The target is a DUF4251 domain-containing protein from Flavobacteriales.

Target sequence: MKKSKMLILFLLCFTVSIGFSQEKTRRQIKAEQKIQKQKEVEKLIDSREFQFVARNSNSQSFRMIDLTLNPNFVKFKPDFIKSDMPFFGRGYSGLGYTSDTGLKFEGKPEKYNTKLSNKEYQIKVSVKGQNDFFDLTLLVSFDGSGILTINSNNRAPITYFGEIMPIKEDKKE

Starting minibinder sequence: DEEEREMKEFALKYGKKKEFEMAIRLLKALVKEYPDNPDYREELRRIERYFKKYYKELKRREEEQ

Predicted structure:
Amino acid sequence: MKKSKMLILFLLCFTVSIGFSQEKTRRQIKAEQKIQKQKEVEKLIDSREFQFVARNSNSQSFRMIDLTLNPNFVKFKPDFIKSDMPFFGRGYSGLGYTSDTGLKFEGKPEKYNTKLSNKEYQIKVSVKGQNDFFDLTLLVSFDGSGILTINSNNRAPITYFGEIMPIKEDKKE
Amino acid sequence: DEEEREMKEFALKYGKKKEFEMAIRLLKALVKEYPDNPDYREELRRIERYFKKYYKELKRREEEQ
Repeated sequence: MKKSKMLILFLLCFTVSIGFSQEKTRRQIKAEQKIQKQKEVEKLIDSREFQFVARNSNSQSFRMIDLTLNPNFVKFKPDFIKSDMPFFGRGYSGLGYTSDTGLKFEGKPEKYNTKLSNKEYQIKVSVKGQNDFFDLTLLVSFDGSGILTINSNNRAPITYFGEIMPIKEDKKE
Repeated sequence: DEEEREMKEFALKYGKKKEFEMAIRLLKALVKEYPDNPDYREELRRIERYFKKYYKELKRREEEQ
């Protein structure tokens, strides 16, 4: 039956095409998603308008501390930087264990520098607070994961683990 | 879904391998840039110790599968 054999051949060609398309599409989709994410991250960094949101911090007691229940951000804008990060560590003279023990500061960015090395963006900036200078070093991978170290004269350095994302208008929950 | 949930909980408790590697690179650069600041060197040591602990726990969970 010529029609039956021709129909079977079309079905085989169709199923093979679907198989190849499915495999290539899955692998191609993953690769495109990584490239798209990298472009989104680069756009955020180039705009100088993004936030770092911390998920964890390494304490001096060798424990990862979950930060998701606290104010846990550093907002970067071209004309100012605002931090509301919890602090878990050694405070130096003049710091108490009050509501002001966090890394809460706001100021104009100074010496803002970005470089790309080893598939990672490094951002370095200083911010003058009221009585302190804060040195921020942020390392961002292509997928938006970030490591932020904040150093100041009044505290031991602290490292936060999190990610960068667009600035949200409101963080109320 | 179950595996994704377990990895998320692990990352919250122990962190992620990639993030520890990034932190070590960052802190090594800071130690090199500020060799007279012992606090960066101490922070690097703390992160390296915790990464060793993370790696031991990750291996333990992999062997239990």

Every structure and binding outcome described here comes from computation, not from experiment.

## Positions 33 and 40

Mutating the binder's glutamate 33 to tryptophan and tyrosine 40 to leucine leaves predicted binding essentially unchanged. On helix 2, Trp33 trades a salt bridge to target Lys124 for packing against Lys124 and Gln122. On helix 3, Leu40 keeps contact with target Pro157 but cannot make the tyrosine's hydrogen bond to Asn151. Neither polar contact seems indispensable, and the starting design remains the incumbent.

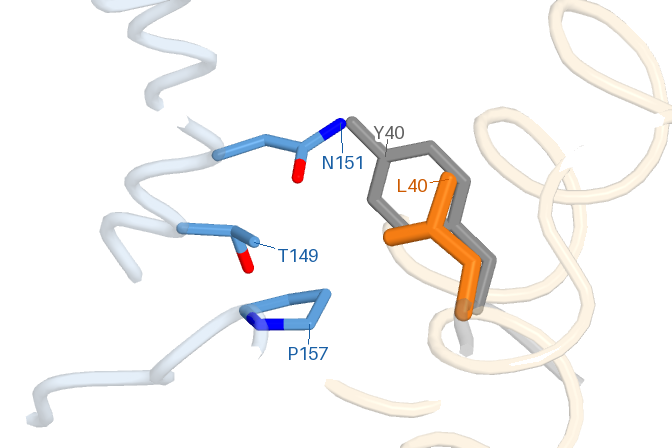
Tyrosine 40 to leucine, with the old side chain in gray, the new in orange, and target Thr149, Asn151 and Pro157 in blue. Here and below, any dashes link polar atoms that lie close in one sampled model; the text counts only contacts that most of the models share.

## Positions 1 and 19

Aspartate 1 to serine with glutamate 19 to histidine gives a large predicted loss, and the complex cannot be modelled reliably. The terminal Asp1 has no stable contact, whereas Glu19, on helix 2, pairs with target Arg55 and lies against Ile147 and Phe161. Histidine is therefore the likelier cause, though it is not tested alone.

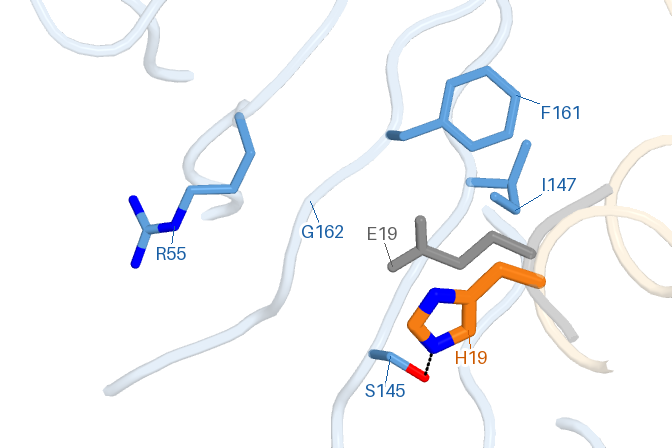
Glutamate 19 to histidine, near target Arg55, Ile147 and Phe161.

## Positions 33 and 50

With glutamate 33 to valine and tyrosine 50 to phenylalanine, predicted binding is sharply reduced. No dependable placement emerges. Tyr50, on helix 3, had rested on target Phe62, Arg63 and Met64, and phenylalanine removes only its hydroxyl. The variant with Trp33 tolerates losing the bridge to target Lys124, so these contacts leave the result unexplained.

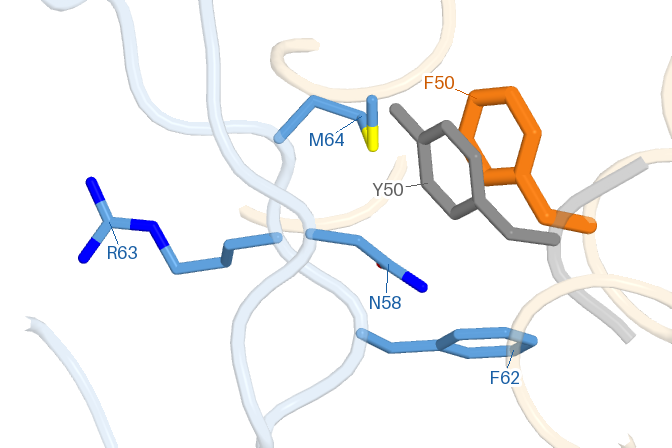
Tyrosine 50 to phenylalanine, beside target Phe62, Arg63 and Met64.

## Positions 26 and 40

Leucine 26 to glutamate and tyrosine 40 to glutamate together reduce predicted binding. Leu26, on helix 2, covers target Thr137, Leu139 and Ile147; glutamate touches Thr137 and Thr149 instead. Glu40 keeps target Pro157 but loses Asn151, and the binder shifts. Placing carboxylates against largely nonpolar surfaces is probably costly.

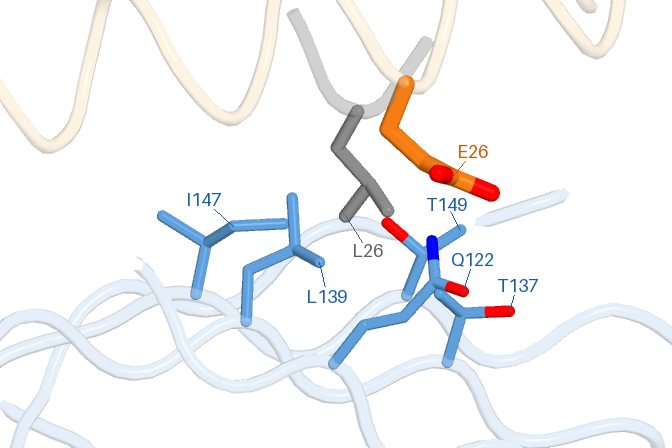
Leucine 26 to glutamate, among target Thr137, Leu139, Ile147 and Thr149.

## Positions 13 and 20

A predicted loss follows lysine 13 to valine and phenylalanine 20 to lysine. In the loop before helix 2, Val13 firms up a marginal contact with target Met64. On the helix, Lys20 gives up the aromatic packing against target Phe161, and binder Ala23 loses target Ile147. The lost nonpolar contact may outweigh the new one.

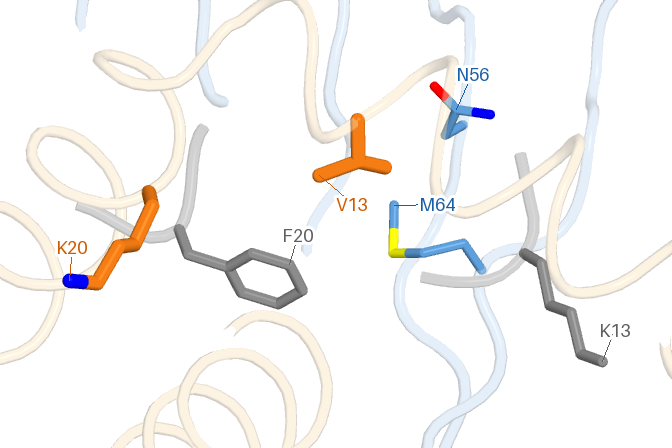
Lysine 13 to valine and phenylalanine 20 to lysine, with the old binder superposed on the new pose, near target Asn56 and Met64.

## Positions 18 and 26

Lysine 18 to arginine plus leucine 26 to tyrosine greatly reduces predicted binding, leaving the binder's position uncertain. Lys18, on helix 2, had bonded to target Ser141 and Asp143, which arginine could in principle also do. Tyrosine may be too bulky or polar for the leucine's place over target Leu139 and Ile147, but either mutation could be responsible.

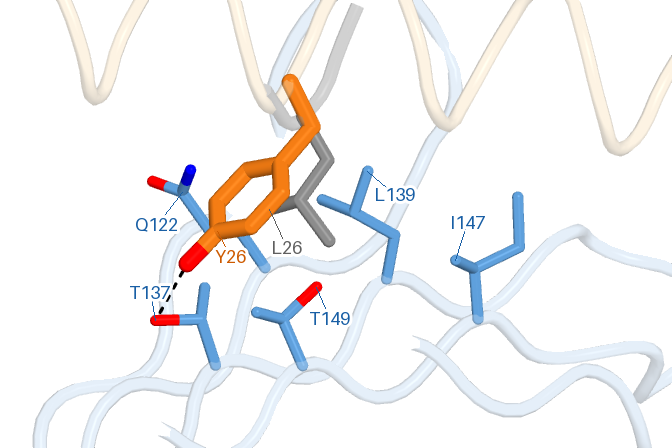
Leucine 26 to tyrosine, near target Thr137, Leu139 and Ile147.

## Positions 23 and 27

Predicted binding is reduced by alanine 23 to leucine and leucine 27 to asparagine, both on helix 2. Leu23 retains the alanine's contacts with target Ile147 and Phe161, while Asn27 loses faint ones with Thr149 and Thr159. The binder moves, and its Phe20 leaves target Phe161. Leu27 may help support the binder's own fold, a role that suits asparagine poorly.

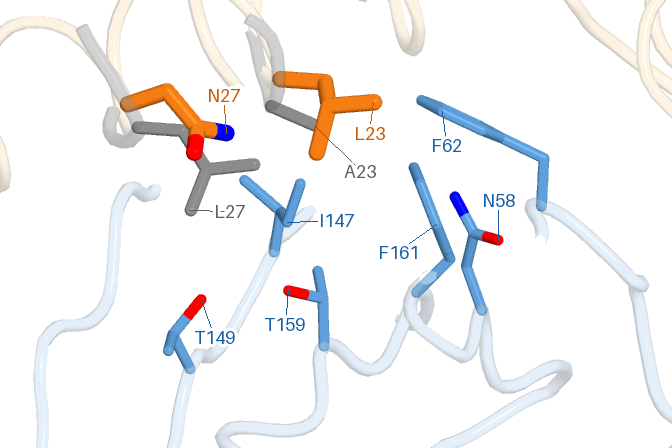
Alanine 23 to leucine and leucine 27 to asparagine, facing target Ile147, Thr149, Thr159 and Phe161.

## Positions 12 and 19

Leucine 12 to methionine with glutamate 19 to lysine brings a large predicted loss and no trustworthy complex. The loop residue Leu12 had lain against target Arg55, its backbone bonding to Asn56. Methionine is a conservative replacement, whereas Lys19 reverses the charge facing Arg55 and plausibly repels it.

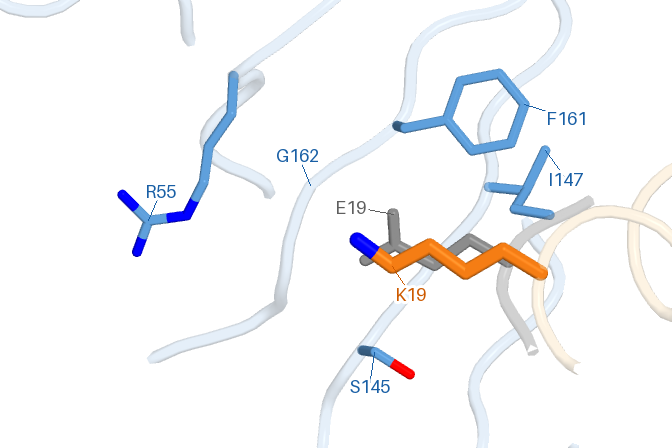
Glutamate 19 to lysine, near target Arg55, Ile147 and Phe161.

## Positions 19 and 25

For glutamate 19 to glutamine and arginine 25 to glutamine, predicted binding falls steeply. The binder again has no reliable placement. These helix 2 mutations remove salt bridges to target Arg55 and Glu120, respectively, without adding nonpolar surface in exchange. Their separate effects are unknown.

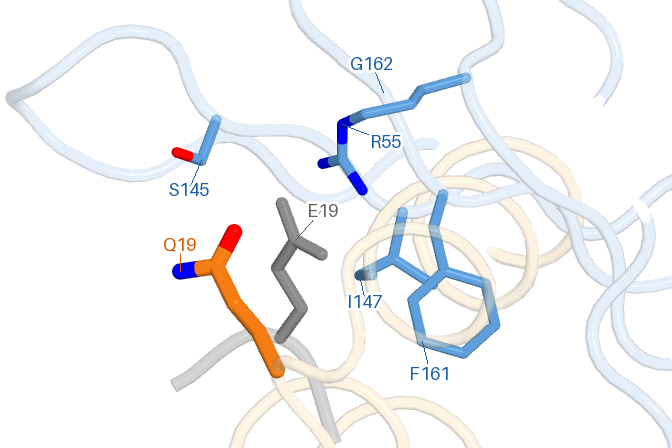
Glutamate 19 to glutamine, with the variant superposed on the earlier pose, near target Arg55, Ile147 and Phe161.

## Positions 23 and 43

Alanine 23 to phenylalanine and glutamate 43 to arginine leave predicted binding about level. Phe23 keeps target Phe161 and exchanges Ile147 for Phe62 and Thr159. On helix 3, Arg43 swaps a hydrogen bond to target Thr159 for bonds to Asn58 and the Ser59 backbone. The binder shifts, with its Phe10 replacing Glu19 and Phe20 against target Phe161. These exchanges appear to cancel, and the starting design is still the incumbent.

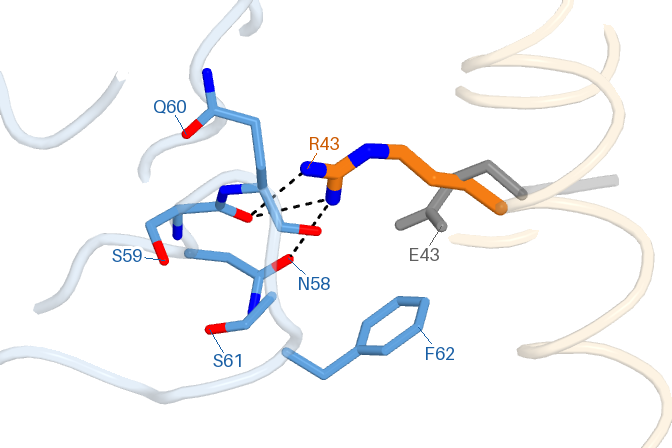
Glutamate 43 to arginine, with the old binder superposed on the new pose, beside target Asn58, Ser59, Gln60 and Phe62.

## Positions 30 and 40

Leucine 30 to valine together with tyrosine 40 to tryptophan improves predicted binding. Val30, on helix 2, preserves contact with target Thr149. Trp40 keeps the tyrosine's contacts, including a hydrogen bond to target Asn151, and extends to Thr149 and Ile150. Its broader ring plausibly covers this strand better, although the binder also shifts, bringing its Glu6 and Met7 on helix 1 against target Arg63 and Met64. This variant becomes the incumbent.

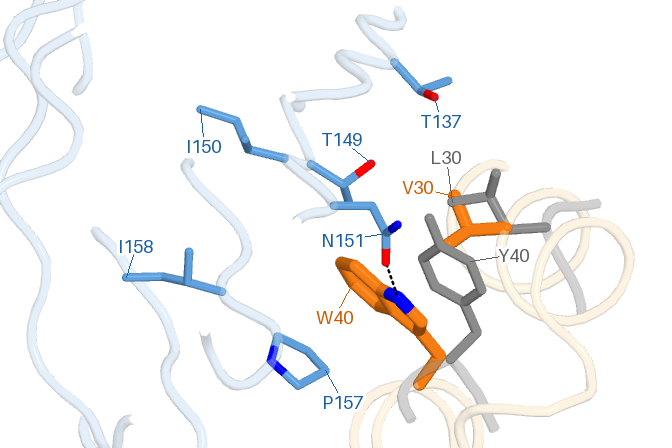
Tyrosine 40 to tryptophan and leucine 30 to valine, over target Thr149, Ile150, Asn151 and Pro157.

## Positions 30 and 43

Valine 30 to lysine and glutamate 43 to glutamine yield a predicted gain. Lys30 reaches target Thr137 and hydrogen-bonds to it, despite the like charge of nearby Lys124. Gln43 keeps the bond to target Thr159 and, since an amide can donate hydrogen bonds, adds one to the Pro157 backbone. Binder Asp39 also pairs with target Arg90, while Trp40 loses its bond to Asn151. Better polar matching may explain the gain, and both mutations are carried forward.

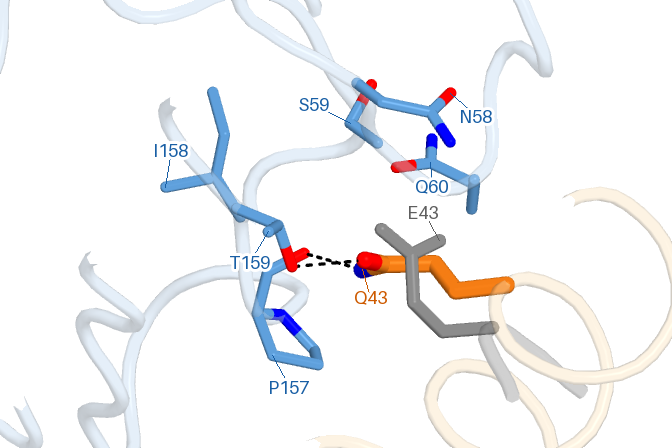
Glutamate 43 to glutamine, near target Asn58, Ser59, Pro157 and Thr159.

## Positions 30 and 39

Predicted binding is effectively unchanged by lysine 30 to arginine and aspartate 39 to glutamate. Arg30 adds a salt bridge to target Asp135 and hydrogen bonds to Thr149. On helix 3, the longer Glu39 loses the aspartate's links to target Arg90 and Tyr92. One change may offset the other, and the incumbent stands.

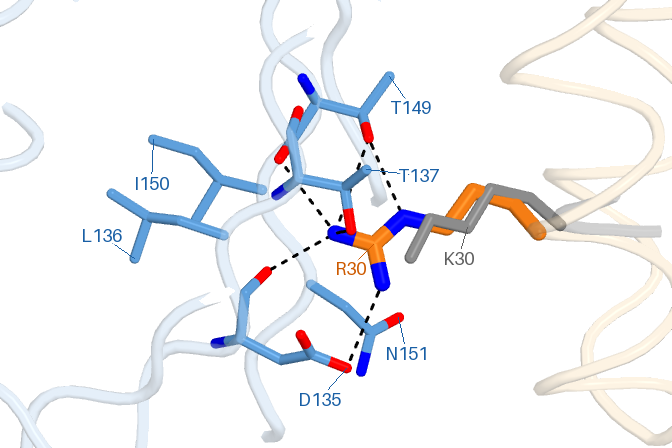
Lysine 30 to arginine, near target Asp135, Thr137 and Thr149.

## Positions 14 and 27

Tyrosine 14 to glutamate with leucine 27 to serine results in a predicted loss. The loop residue Tyr14 only grazes target Arg55, and Glu14 makes no stable contact; Ser27, like the leucine, just brushes target Thr159. These contacts explain little. Helix 1 does lose contacts with target Phe62, Arg63 and Phe161, so a polar residue 27 may be disturbing the binder's packing.

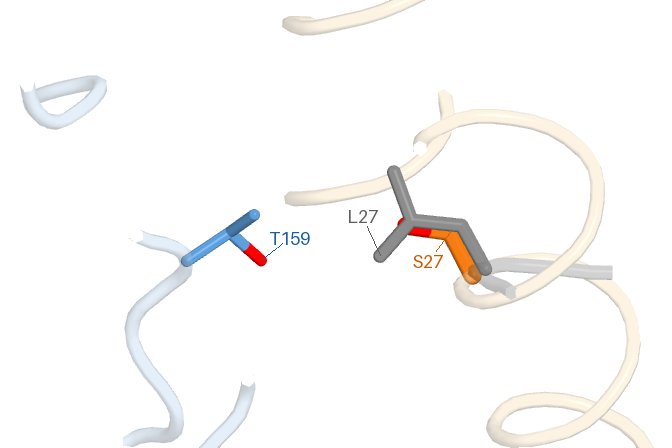
Leucine 27 to serine, beside target Thr159.

## Positions 14 and 19

Predicted binding is improved by tyrosine 14 to aspartate and glutamate 19 to isoleucine. Asp14 drops the faint contact with target Arg55. Ile19 gives up the salt bridge to Arg55 but lies against target Ile147 and Phe161, while helix 1 gains contacts with Ser61 and Phe62. The bridge thus appears dispensable when nonpolar packing replaces it, which histidine, lysine and glutamine are less suited to provide. Both mutations enter the incumbent.

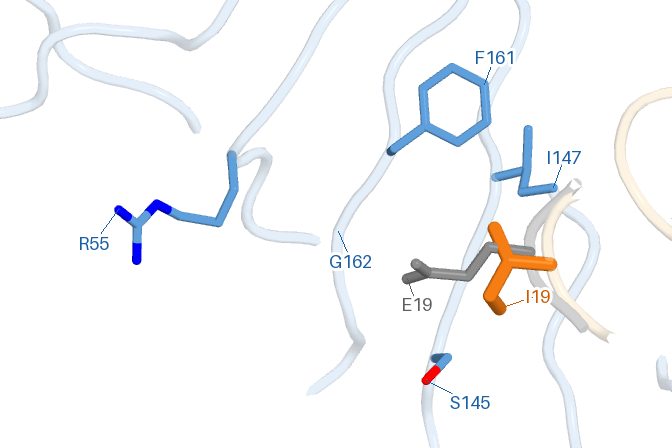
Glutamate 19 to isoleucine, near target Arg55, Ile147 and Phe161.

## Positions 34 and 43

Tyrosine 34 to glutamine and glutamine 43 to tryptophan cause a large predicted loss. In the loop after helix 2, Gln34 bonds to target Asn151 but loses the tyrosine's bond to Asp135. Trp43 spreads across target Gln60, Phe62 and Ile158, yet forfeits hydrogen bonds to Thr159 and the Pro157 backbone. Helix 1 also loses contacts with target Ser61 and Phe62. Added bulk seems a poor substitute for these polar interactions.

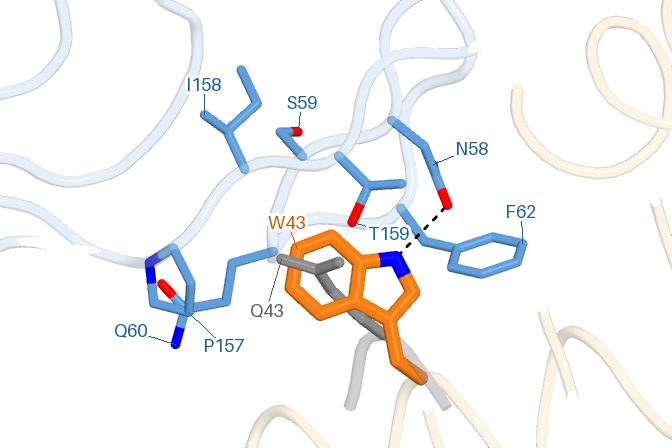
Glutamine 43 to tryptophan, among target Asn58, Phe62, Pro157 and Thr159.

## Final design and target preferences

The best design carries Asp14, Ile19, Lys30, Trp40 and Gln43. Its predicted binding is greatly improved over the start, and its interface is modelled with confidence.

Final sequence: DEEEREMKEFALKDGKKKIFEMAIRLLKAKVKEYPDNPDWREQLRRIERYFKKYYKELKRREEEQ

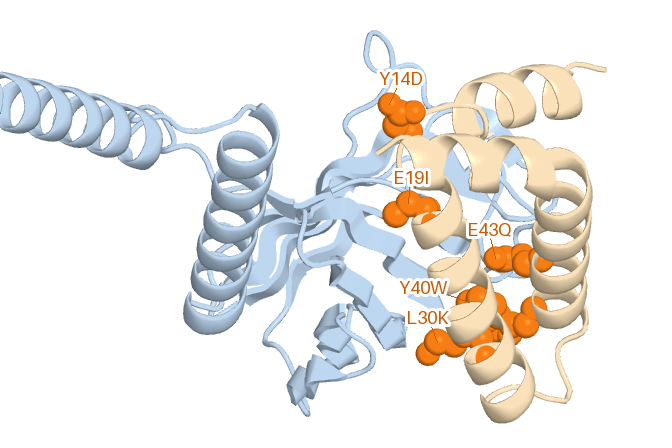
The final complex, with the target in pale blue, the binder in pale orange, and side chains that differ from the start as orange spheres.

Because mutations were made in pairs, preferences at single positions are inferences. The predictions favor a nonpolar face on helix 2, with binder Ile19, Met22, Ala23 and Leu26 covering target Leu139, Ile147 and Phe161. Helix 1 adds binder Met7 and Phe10 against target Phe62, and a large aromatic at binder position 40 suits target Thr149, Asn151 and Pro157.

Around this core, the models favor polar partners: glutamine at binder position 43 for target Thr159 and the nearby backbone, a long basic side chain at 30 for Thr137, and tyrosine at 34 for Asp135. Binder Lys18, Arg25, Glu33 and Asp39 pair with target Asp143, Glu120, Lys124 and Arg90, respectively, although the bridges from 33 and 39 can be traded for other contacts.

In the binder, the predictions argue against histidine, lysine or glutamine at 19, lysine at 20, glutamate or tyrosine at 26, small polar residues at 27, glutamate at 40 and tryptophan at 43.